Antibody binding to a bacterial coiled coil protein

The starting design was an antibody Fv lying across the helices of a coiled coil domain-containing protein from Gammaproteobacteria. Structures and binding outcomes here were all predicted, with no experiments behind them.

Target: MSSESDRSAYEQKARAKLKEWNAEIDKLSAKAEQASADTKMKYRDEIDKLQTKRESMKKKLEQLHGKSGDAWDEFKDGVEDAWTDMKRSIERARDRLR

Starting design: VH: EVQLVESGGGLVQPGGSLRLSCAASGFSKKLRRLHWVRQAPGKGLEWVAYIRRRRGSTSYADSVKGRFTISADTSKNTAYLQMNSLRAEDTAVYYCARERYYLEEPGERLIDYWGQGTLVTVSS VL: DIQMTQSPSSLSASVGDRVTITCRASQSIESFLAWYQQKPGKAPKLLIYSASKLKSGVPSRFSGSRSGTDFTLTISSLQPEDFATYYCQQTDSPPNITFGQGTKVEIK

Co-folded model of the target and the binder:
């Protein structure tokens, strides 16, 4: 089982990574606003999807807090799946906004 | 220090059975996700099976479905591969391998821990 | 399933050469690709993840890149310890891990 100290350190690191992703989404949003009208409309949908995923991640991190033992490990595993999905979505958006 | 140790390999006749074990040591947490990957002599790596311990989810390569069963002991850091109806083409070194999640980068799961392998030879 | 087509199957090179190995995914996997090195009688060793990120302790002569579904491993100046077989692996999600066929780098 993870110690309380280990769980707290992981959660702190996870919140810091979410802040980094928020900054990436803001950069993509600004870049999309500078695009042509057709491109801007297309990328607005992509940016909205990223913002929805960010909110879902925040909720998952909140759900992780206060768990311990096997429950913490189970919720952590789900958080990591969501982060992998977020990485994929950000990379897709970057490729399109090049 | 993190270690995965496979055991249970050996010589077996076609149609026979073997049970491989993968014991983990040096990990502070129970294993959650584990793979078996095999390598026939002189050949490349072939994924064989996967287990997600808590969910009970398993998956298998088509070449072994119905013949191989992956399992894990929830009270131990040990996984197993039960191999039935063995064929000559199952001859290989069998590795157990562990996924690790790399949080420090925009995250992904990587196979980062491998055992040294156990040899299974299926011959008449 | 995602298939990884790796090329060449083998190559011969001298110490100091620049070596390039390629891998093509059958569908988009973004940057979810890892490179492994395997020496005879040993388990594979992770070199690169996320297509281009070097694992800690791996020499800087190794690098990875991505262009669409094409991925490249480069060794800028081949060393004696680099003669090995190299594998790409897609890391998009379990159980969908798939290895390329391997590239054997031999002494010329």
């Amino acid at each position: 089982m993870s110690s309380e100290s280990d769980r707290s350190a992981y959660e702190q690191k996870a919140r810091a990574k979410l802040k980094e992703w928020n900054a990436e989404i803001d950069k993509l949003s600004a870049k999309a606003e500078q695009a042509s009208a057709d491109t801007k409309m297309k990328y607005r949908d992509e940016i909205d999807k990223l913002q929805t995923k960010r909110e879902s991640m925040k909720k998952k991190l909140e759900q992780l807090h206060g768990k311990s033992g096997d429950a913490w490990d189970e919720f952590k595993d789900g958080v990591e799946d969501a982060w992998t999905d977020m990485k994929r979505s950000i990379e897709r958006a970057r490729d399109r906004l090049r | 220090e993190v270690q995965l140790v496979e055991s249970g390999g050996g010589l077996v006749q076609p149609g026979g059975s073997l049970r491989l074990s993968c014991a983990a040591s040096g990990f502070s947490k129970k294993l959650r996700r584990l793979h078996w990957v095999r390598q026939a002599p002189g050949k490349g790596l072939e994924w064989v099976a996967y287990i997600r311990r808590r969910r009970g989810s398993t998956s298998y390569a088509d070449s072994v479905k119905g013949r191989f069963t992956i399992s894990a002991d929830t009270s131990k850091n040990t996984a197993y591969l039960q191999m039935n109806s063995l064929r000559a083409e199952d001859t290989a070194v069998y590795y157990c391998a562990r996924e690790r999640y790399y949080l420090e980068e925009p995250g992904e799961r990587l196979i980062d821990y491998w055992g040294q392998g156990t040899l299974v030879t299926v011959s008449s | 399933d995602i298939q990884m087509t790796q090329s060449p199957s083998s190559l011969s090179a001298s110490v100091g050469d620049r070596v390039t190995i390629t891998c093509r995914a059958s569908q988009s996997i973004e940057s979810f690709l890892a490179w492994y090195q395997q020496k005879p009688g040993k388990a594979p060793k992770l070199l690169i993840y996320s297509a281009s990120k070097l694992k800690s302790g791996v020499p800087s002569r190794f690098s990875g890149s991505r262009s669409g579904t094409d991925f490249t491993l480069t060794i800028s100046s081949l060393q004696p310890e680099d003669f090995a077989t190299y594998y790409c692996q897609q890391t998009d999600s379990p159980p969908n891990i798939t290895f390329g066929q391997g590239t054997k780098v031999e002494i010329k």

Antibody residues are marked HC (heavy chain) or LC (light chain) and numbered sequentially along each chain; unmarked residues are the target's. HC arginines formed salt bridges with an acidic stretch from Glu74 to Asp81. CDR-H3 reached Tyr10, Lys13, Trp83 and Lys87, while the LC lay along Thr84 to Asp95.

The first design changed HC serine 28 to methionine, HC arginine 52 to tyrosine, HC glutamate 108 to glutamine and LC serine 31 to aspartate. This variant was predicted to bind far less strongly. No reliable pose emerged. The changes removed charges that had paired with Asp77, Asp81 and Lys87 and replaced a hydrogen-bond partner of Glu91 with an acid, but their effects could not be separated.

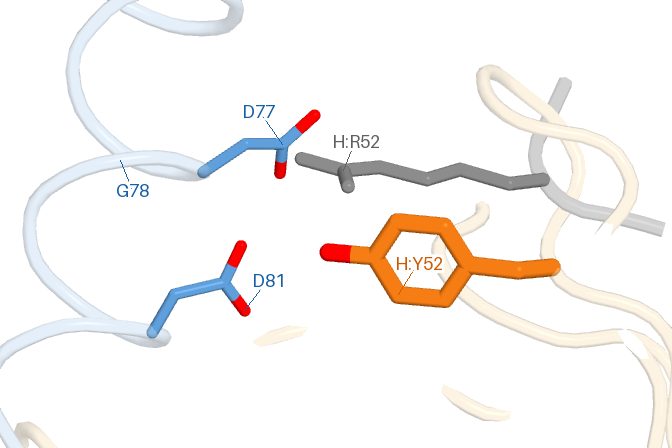
HC arginine 52 to tyrosine near Asp77 and Asp81, with the old side chain gray, the new orange and target residues blue. These views use one predicted model apiece and draw its polar contacts as dashes; a bond that most other predictions lack is treated as absent in the text.

When HC leucine 31 was changed to phenylalanine in CDR-H1, predicted affinity held about level. Neither side chain steadily touched the target. The pose shifted, trading some salt bridges for others, and the starting design was kept.

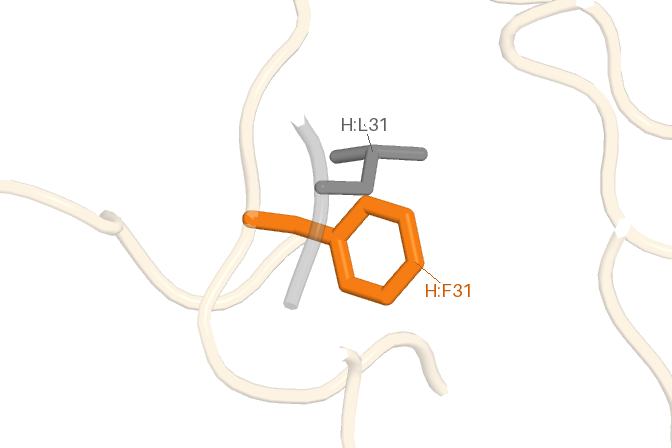
HC leucine 31 to phenylalanine, with no target residue close enough to draw.

Next came HC serine 28 to threonine, HC arginine 54 to isoleucine and LC glutamate 30 to tyrosine. The model estimated that these boosted binding. In CDR-L1, the glutamate had sat near the like-charged Asp95; tyrosine removed that likely repulsion and lay against Arg88, Glu91 and Arg92. HC Ile54 rested on Glu74 and Asp77, while HC Thr28 made no lasting contact. Together they gave the best design so far.

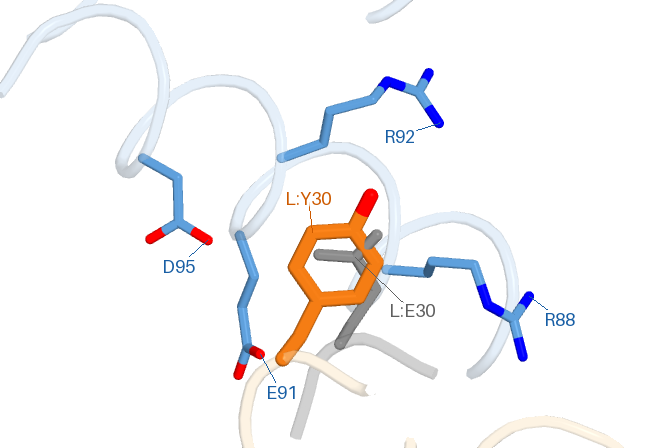
LC glutamate 30 to tyrosine beside Arg88, Glu91, Arg92 and Asp95.

Changing HC arginine 52 to tyrosine, HC isoleucine 54 back to arginine, HC tyrosine 101 to phenylalanine and HC proline 106 to glycine made the binder more potent in the prediction. In CDR-H2, HC Tyr52 replaced salt bridges with a hydrogen bond to Asp81. In CDR-H3, HC Phe101 kept the packing on Glu80 and Trp83. HC Arg54 and HC Gly106 touched less than their predecessors, so the contacts did not readily explain the gain. All four changes were carried forward.

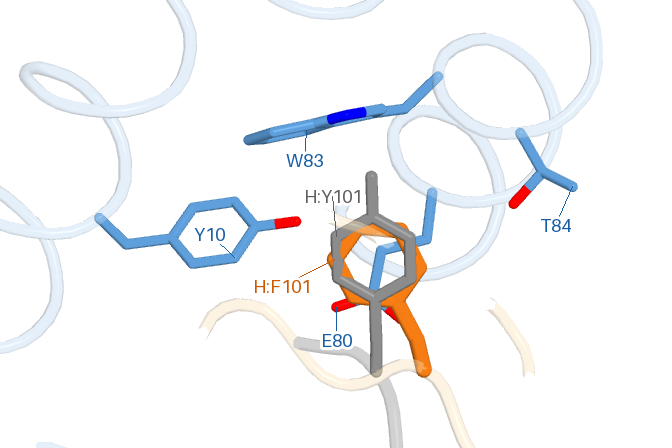
HC tyrosine 101 to phenylalanine near Glu80 and Trp83.

The variant with HC arginine 54 to tyrosine, HC glutamate 108 to serine, LC tyrosine 30 to glycine and LC phenylalanine 32 to tryptophan was predicted to bind less strongly than the best design so far. HC Ser108 hydrogen-bonded to Lys87 but gave up a salt bridge with Arg88, and LC Gly30 abandoned Arg92, Asp95 and Arg96. A hydrogen bond from LC Trp32 to Glu91 apparently did not compensate.

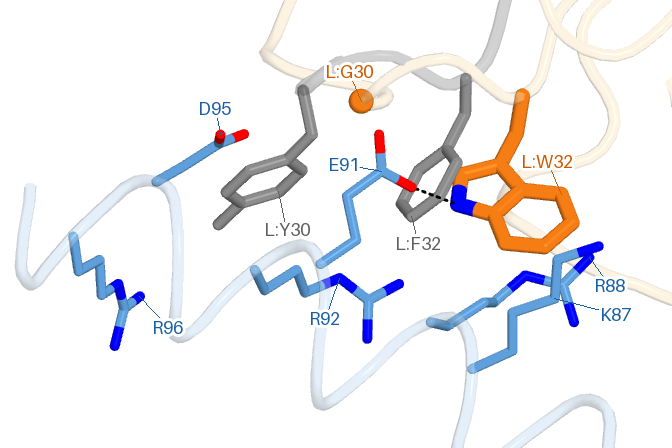
LC phenylalanine 32 to tryptophan and LC tyrosine 30 to glycine along Lys87 to Arg96.

With HC glutamate 108 to tryptophan, LC tyrosine 30 to glutamine and LC proline 94 to tyrosine, predicted affinity fell sharply. The complex could not be placed with confidence. Losing the acid beside Arg88 and the ring against Arg92 may have contributed.

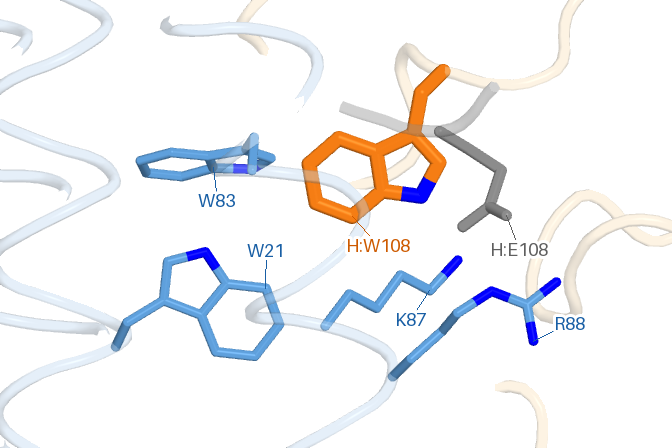
HC glutamate 108 to tryptophan near Trp83, Lys87 and Arg88.

Another design combined HC lysine 29 to leucine, HC arginine 55 to tyrosine, LC tyrosine 30 to lysine and LC phenylalanine 32 to leucine. The model estimated greatly diminished binding and found no dependable pose. The lysine that had paired with Asp73 was gone, as were both CDR-L1 rings, and the new LC lysine might have been repelled by nearby target arginines.

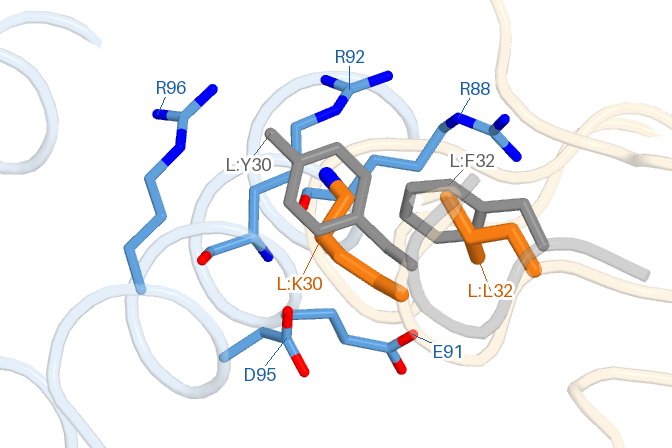
LC tyrosine 30 to lysine and LC phenylalanine 32 to leucine near Arg88, Arg92 and Arg96, overlaid on the earlier pose.

Changing HC glutamate 108 to threonine, HC arginine 109 to isoleucine and LC tyrosine 30 to glycine rendered the binder far less potent, as modelled. Salt bridges to Arg88 and Asp81 gave way to a hydrogen bond with Lys87 and packing on Thr84, plausibly a poor trade on so charged a surface. LC Gly30 only grazed Glu91.

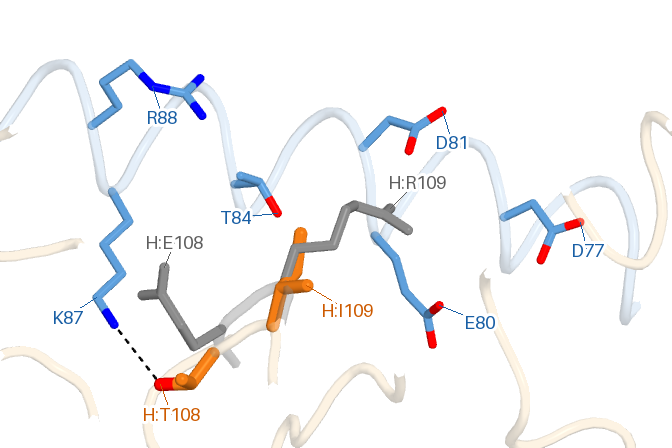
HC arginine 109 to isoleucine and HC glutamate 108 to threonine near Asp81, Thr84, Lys87 and Arg88.

The variant with HC tyrosine 52 to histidine, LC phenylalanine 32 to valine, LC threonine 91 to glycine and LC aspartate 92 to asparagine was expected to bind less strongly. HC His52 lost the hydrogen bond to Asp81, and LC Val32 seemed too short to cover Arg88 and Arg92. In CDR-L3, LC Asn92 took over a backbone hydrogen bond to Arg88 but lacked the charge to pair with Arg92.

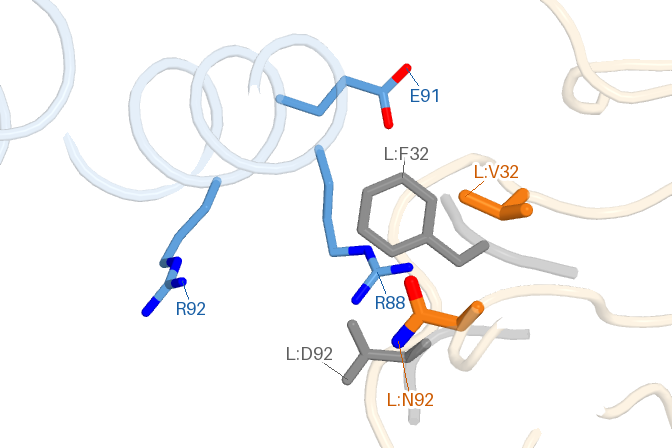
LC phenylalanine 32 to valine and LC aspartate 92 to asparagine beside Arg88, Glu91 and Arg92.

When HC glycine 107 was changed to aspartate in CDR-H3, predicted affinity rose. Glycine had only brushed the target. Aspartate formed a salt bridge with Lys17, hydrogen bonds with Trp21 and Trp83, and a backbone hydrogen bond with Lys87, while HC Leu103 gained packing on Ala14 and Lys17. A carboxylate likely suited this site because lysine offers a positive charge and tryptophan an NH donor. This became the best design so far.

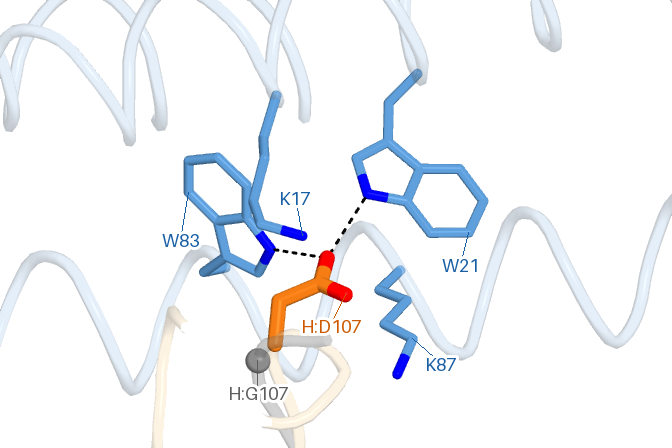
HC glycine 107 to aspartate among Lys17, Trp21, Trp83 and Lys87.

The model estimated that HC glutamate 108 to threonine, now alone, greatly diminished binding. Glutamate had bridged Lys87 and Arg88; threonine merely skimmed Glu80 and Thr84, and neighboring loop residues lost packing on Lys17. The acid seemed to anchor the loop despite lying near Glu91.

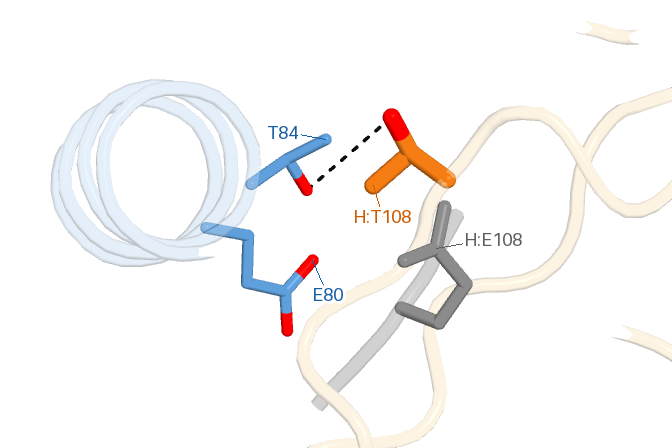
HC glutamate 108 to threonine near Glu80 and Thr84, with the old binder overlaid on the new pose.

Together, HC arginine 55 to lysine, HC aspartate 107 to glycine, LC phenylalanine 32 to glutamate and LC threonine 91 to serine left the binder less potent by prediction. LC Glu32 gained salt bridges with Arg88 and Arg92, but HC Gly107 surrendered the bonds to Lys17 and the tryptophans, which may have mattered more.

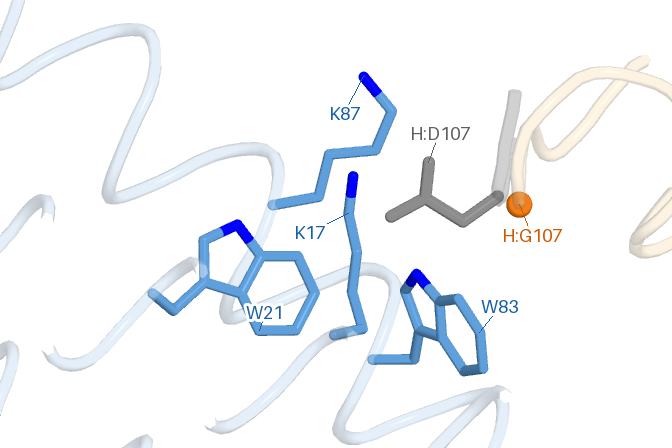
HC aspartate 107 to glycine near Lys17, Trp21, Trp83 and Lys87.

The HC phenylalanine 101 to tyrosine variant was predicted to bind far less strongly. The ring lost its packing on Glu80 and Trp83, and other CDR-H3 contacts with Lys13, Lys17 and Lys87 slipped. Tyrosine had packed here in the starting design, so its hydroxyl perhaps fitted poorly only in the remodelled loop.

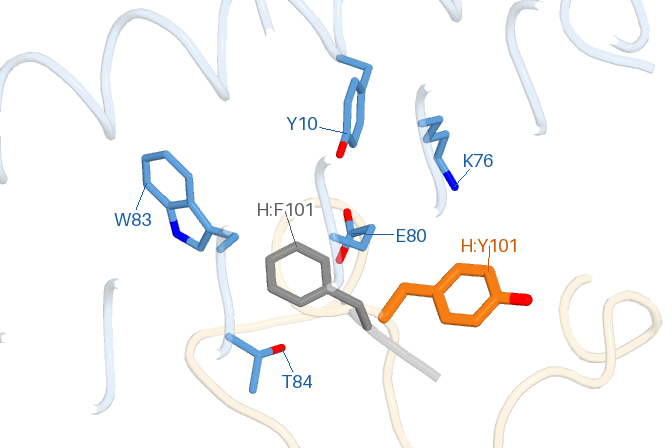
HC phenylalanine 101 to tyrosine near Lys76, Glu80 and Trp83.

With HC arginine 32 to glutamate, HC glutamate 108 to glycine and LC threonine 91 to arginine, predicted affinity dropped steeply. Reversing the CDR-H1 charge broke a salt bridge with Asp77, and HC Gly108 could not pair with Lys87 or Arg88. Either loss could have hurt. LC Arg91 kept the backbone hydrogen bond to Arg88.

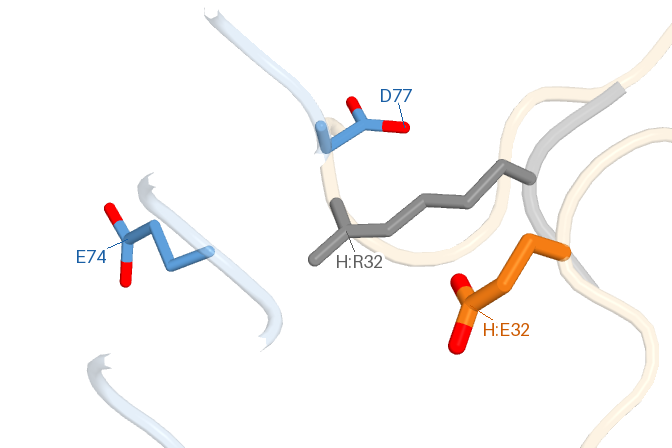
HC arginine 32 to glutamate near Glu74 and Asp77.

The model estimated that HC aspartate 107 to leucine greatly diminished binding. Leucine, similar in size, packed on Trp21 and Trp83 but lost their hydrogen bonds and the salt bridge with Lys17. Polar chemistry evidently mattered more than filling the space.

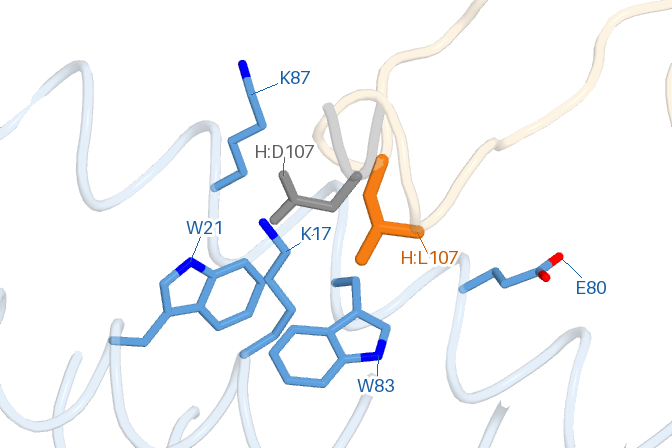
HC aspartate 107 to leucine among Lys17, Trp21, Trp83 and Lys87.

The best design overall was the one that introduced HC Asp107, also carrying HC Thr28, HC Tyr52, HC Phe101, HC Gly106 and LC Tyr30. It had a confidently modelled interface and was predicted to bind far better than the start.

Final design: VH: EVQLVESGGGLVQPGGSLRLSCAASGFTKKLRRLHWVRQAPGKGLEWVAYIYRRRGSTSYADSVKGRFTISADTSKNTAYLQMNSLRAEDTAVYYCARERFYLEEGDERLIDYWGQGTLVTVSS VL: DIQMTQSPSSLSASVGDRVTITCRASQSIYSFLAWYQQKPGKAPKLLIYSASKLKSGVPSRFSGSRSGTDFTLTISSLQPEDFATYYCQQTDSPPNITFGQGTKVEIK

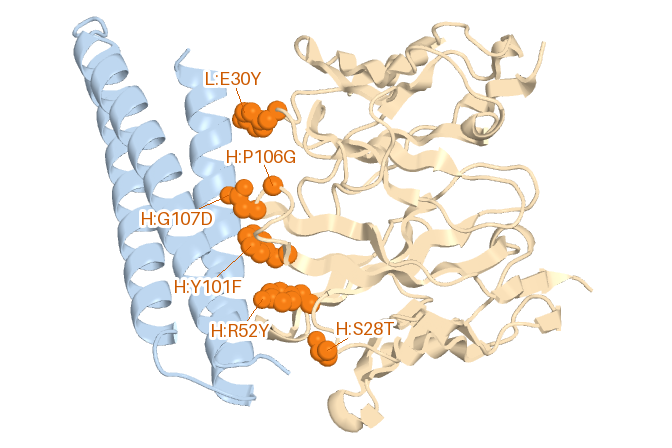
The final complex, target pale blue and binder pale orange, with changed side chains as orange spheres.

The predictions favored, most clearly, three CDR-H3 residues: aspartate at HC 107 for Lys17 and the tryptophans, glutamate at HC 108 for Lys87 and Arg88, and phenylalanine at HC 101 against Trp83. With support only from combined changes, they also favored HC Arg32 and HC Tyr52 facing Asp77 and Asp81, rings at LC 30 and LC 32 along the Arg88 to Arg96 stretch, and LC Asp92 pairing with the arginines. They argued against neutralizing the two CDR-H3 acids, restoring the hydroxyl at HC 101 in the final loop, or stripping away the CDR-L1 rings.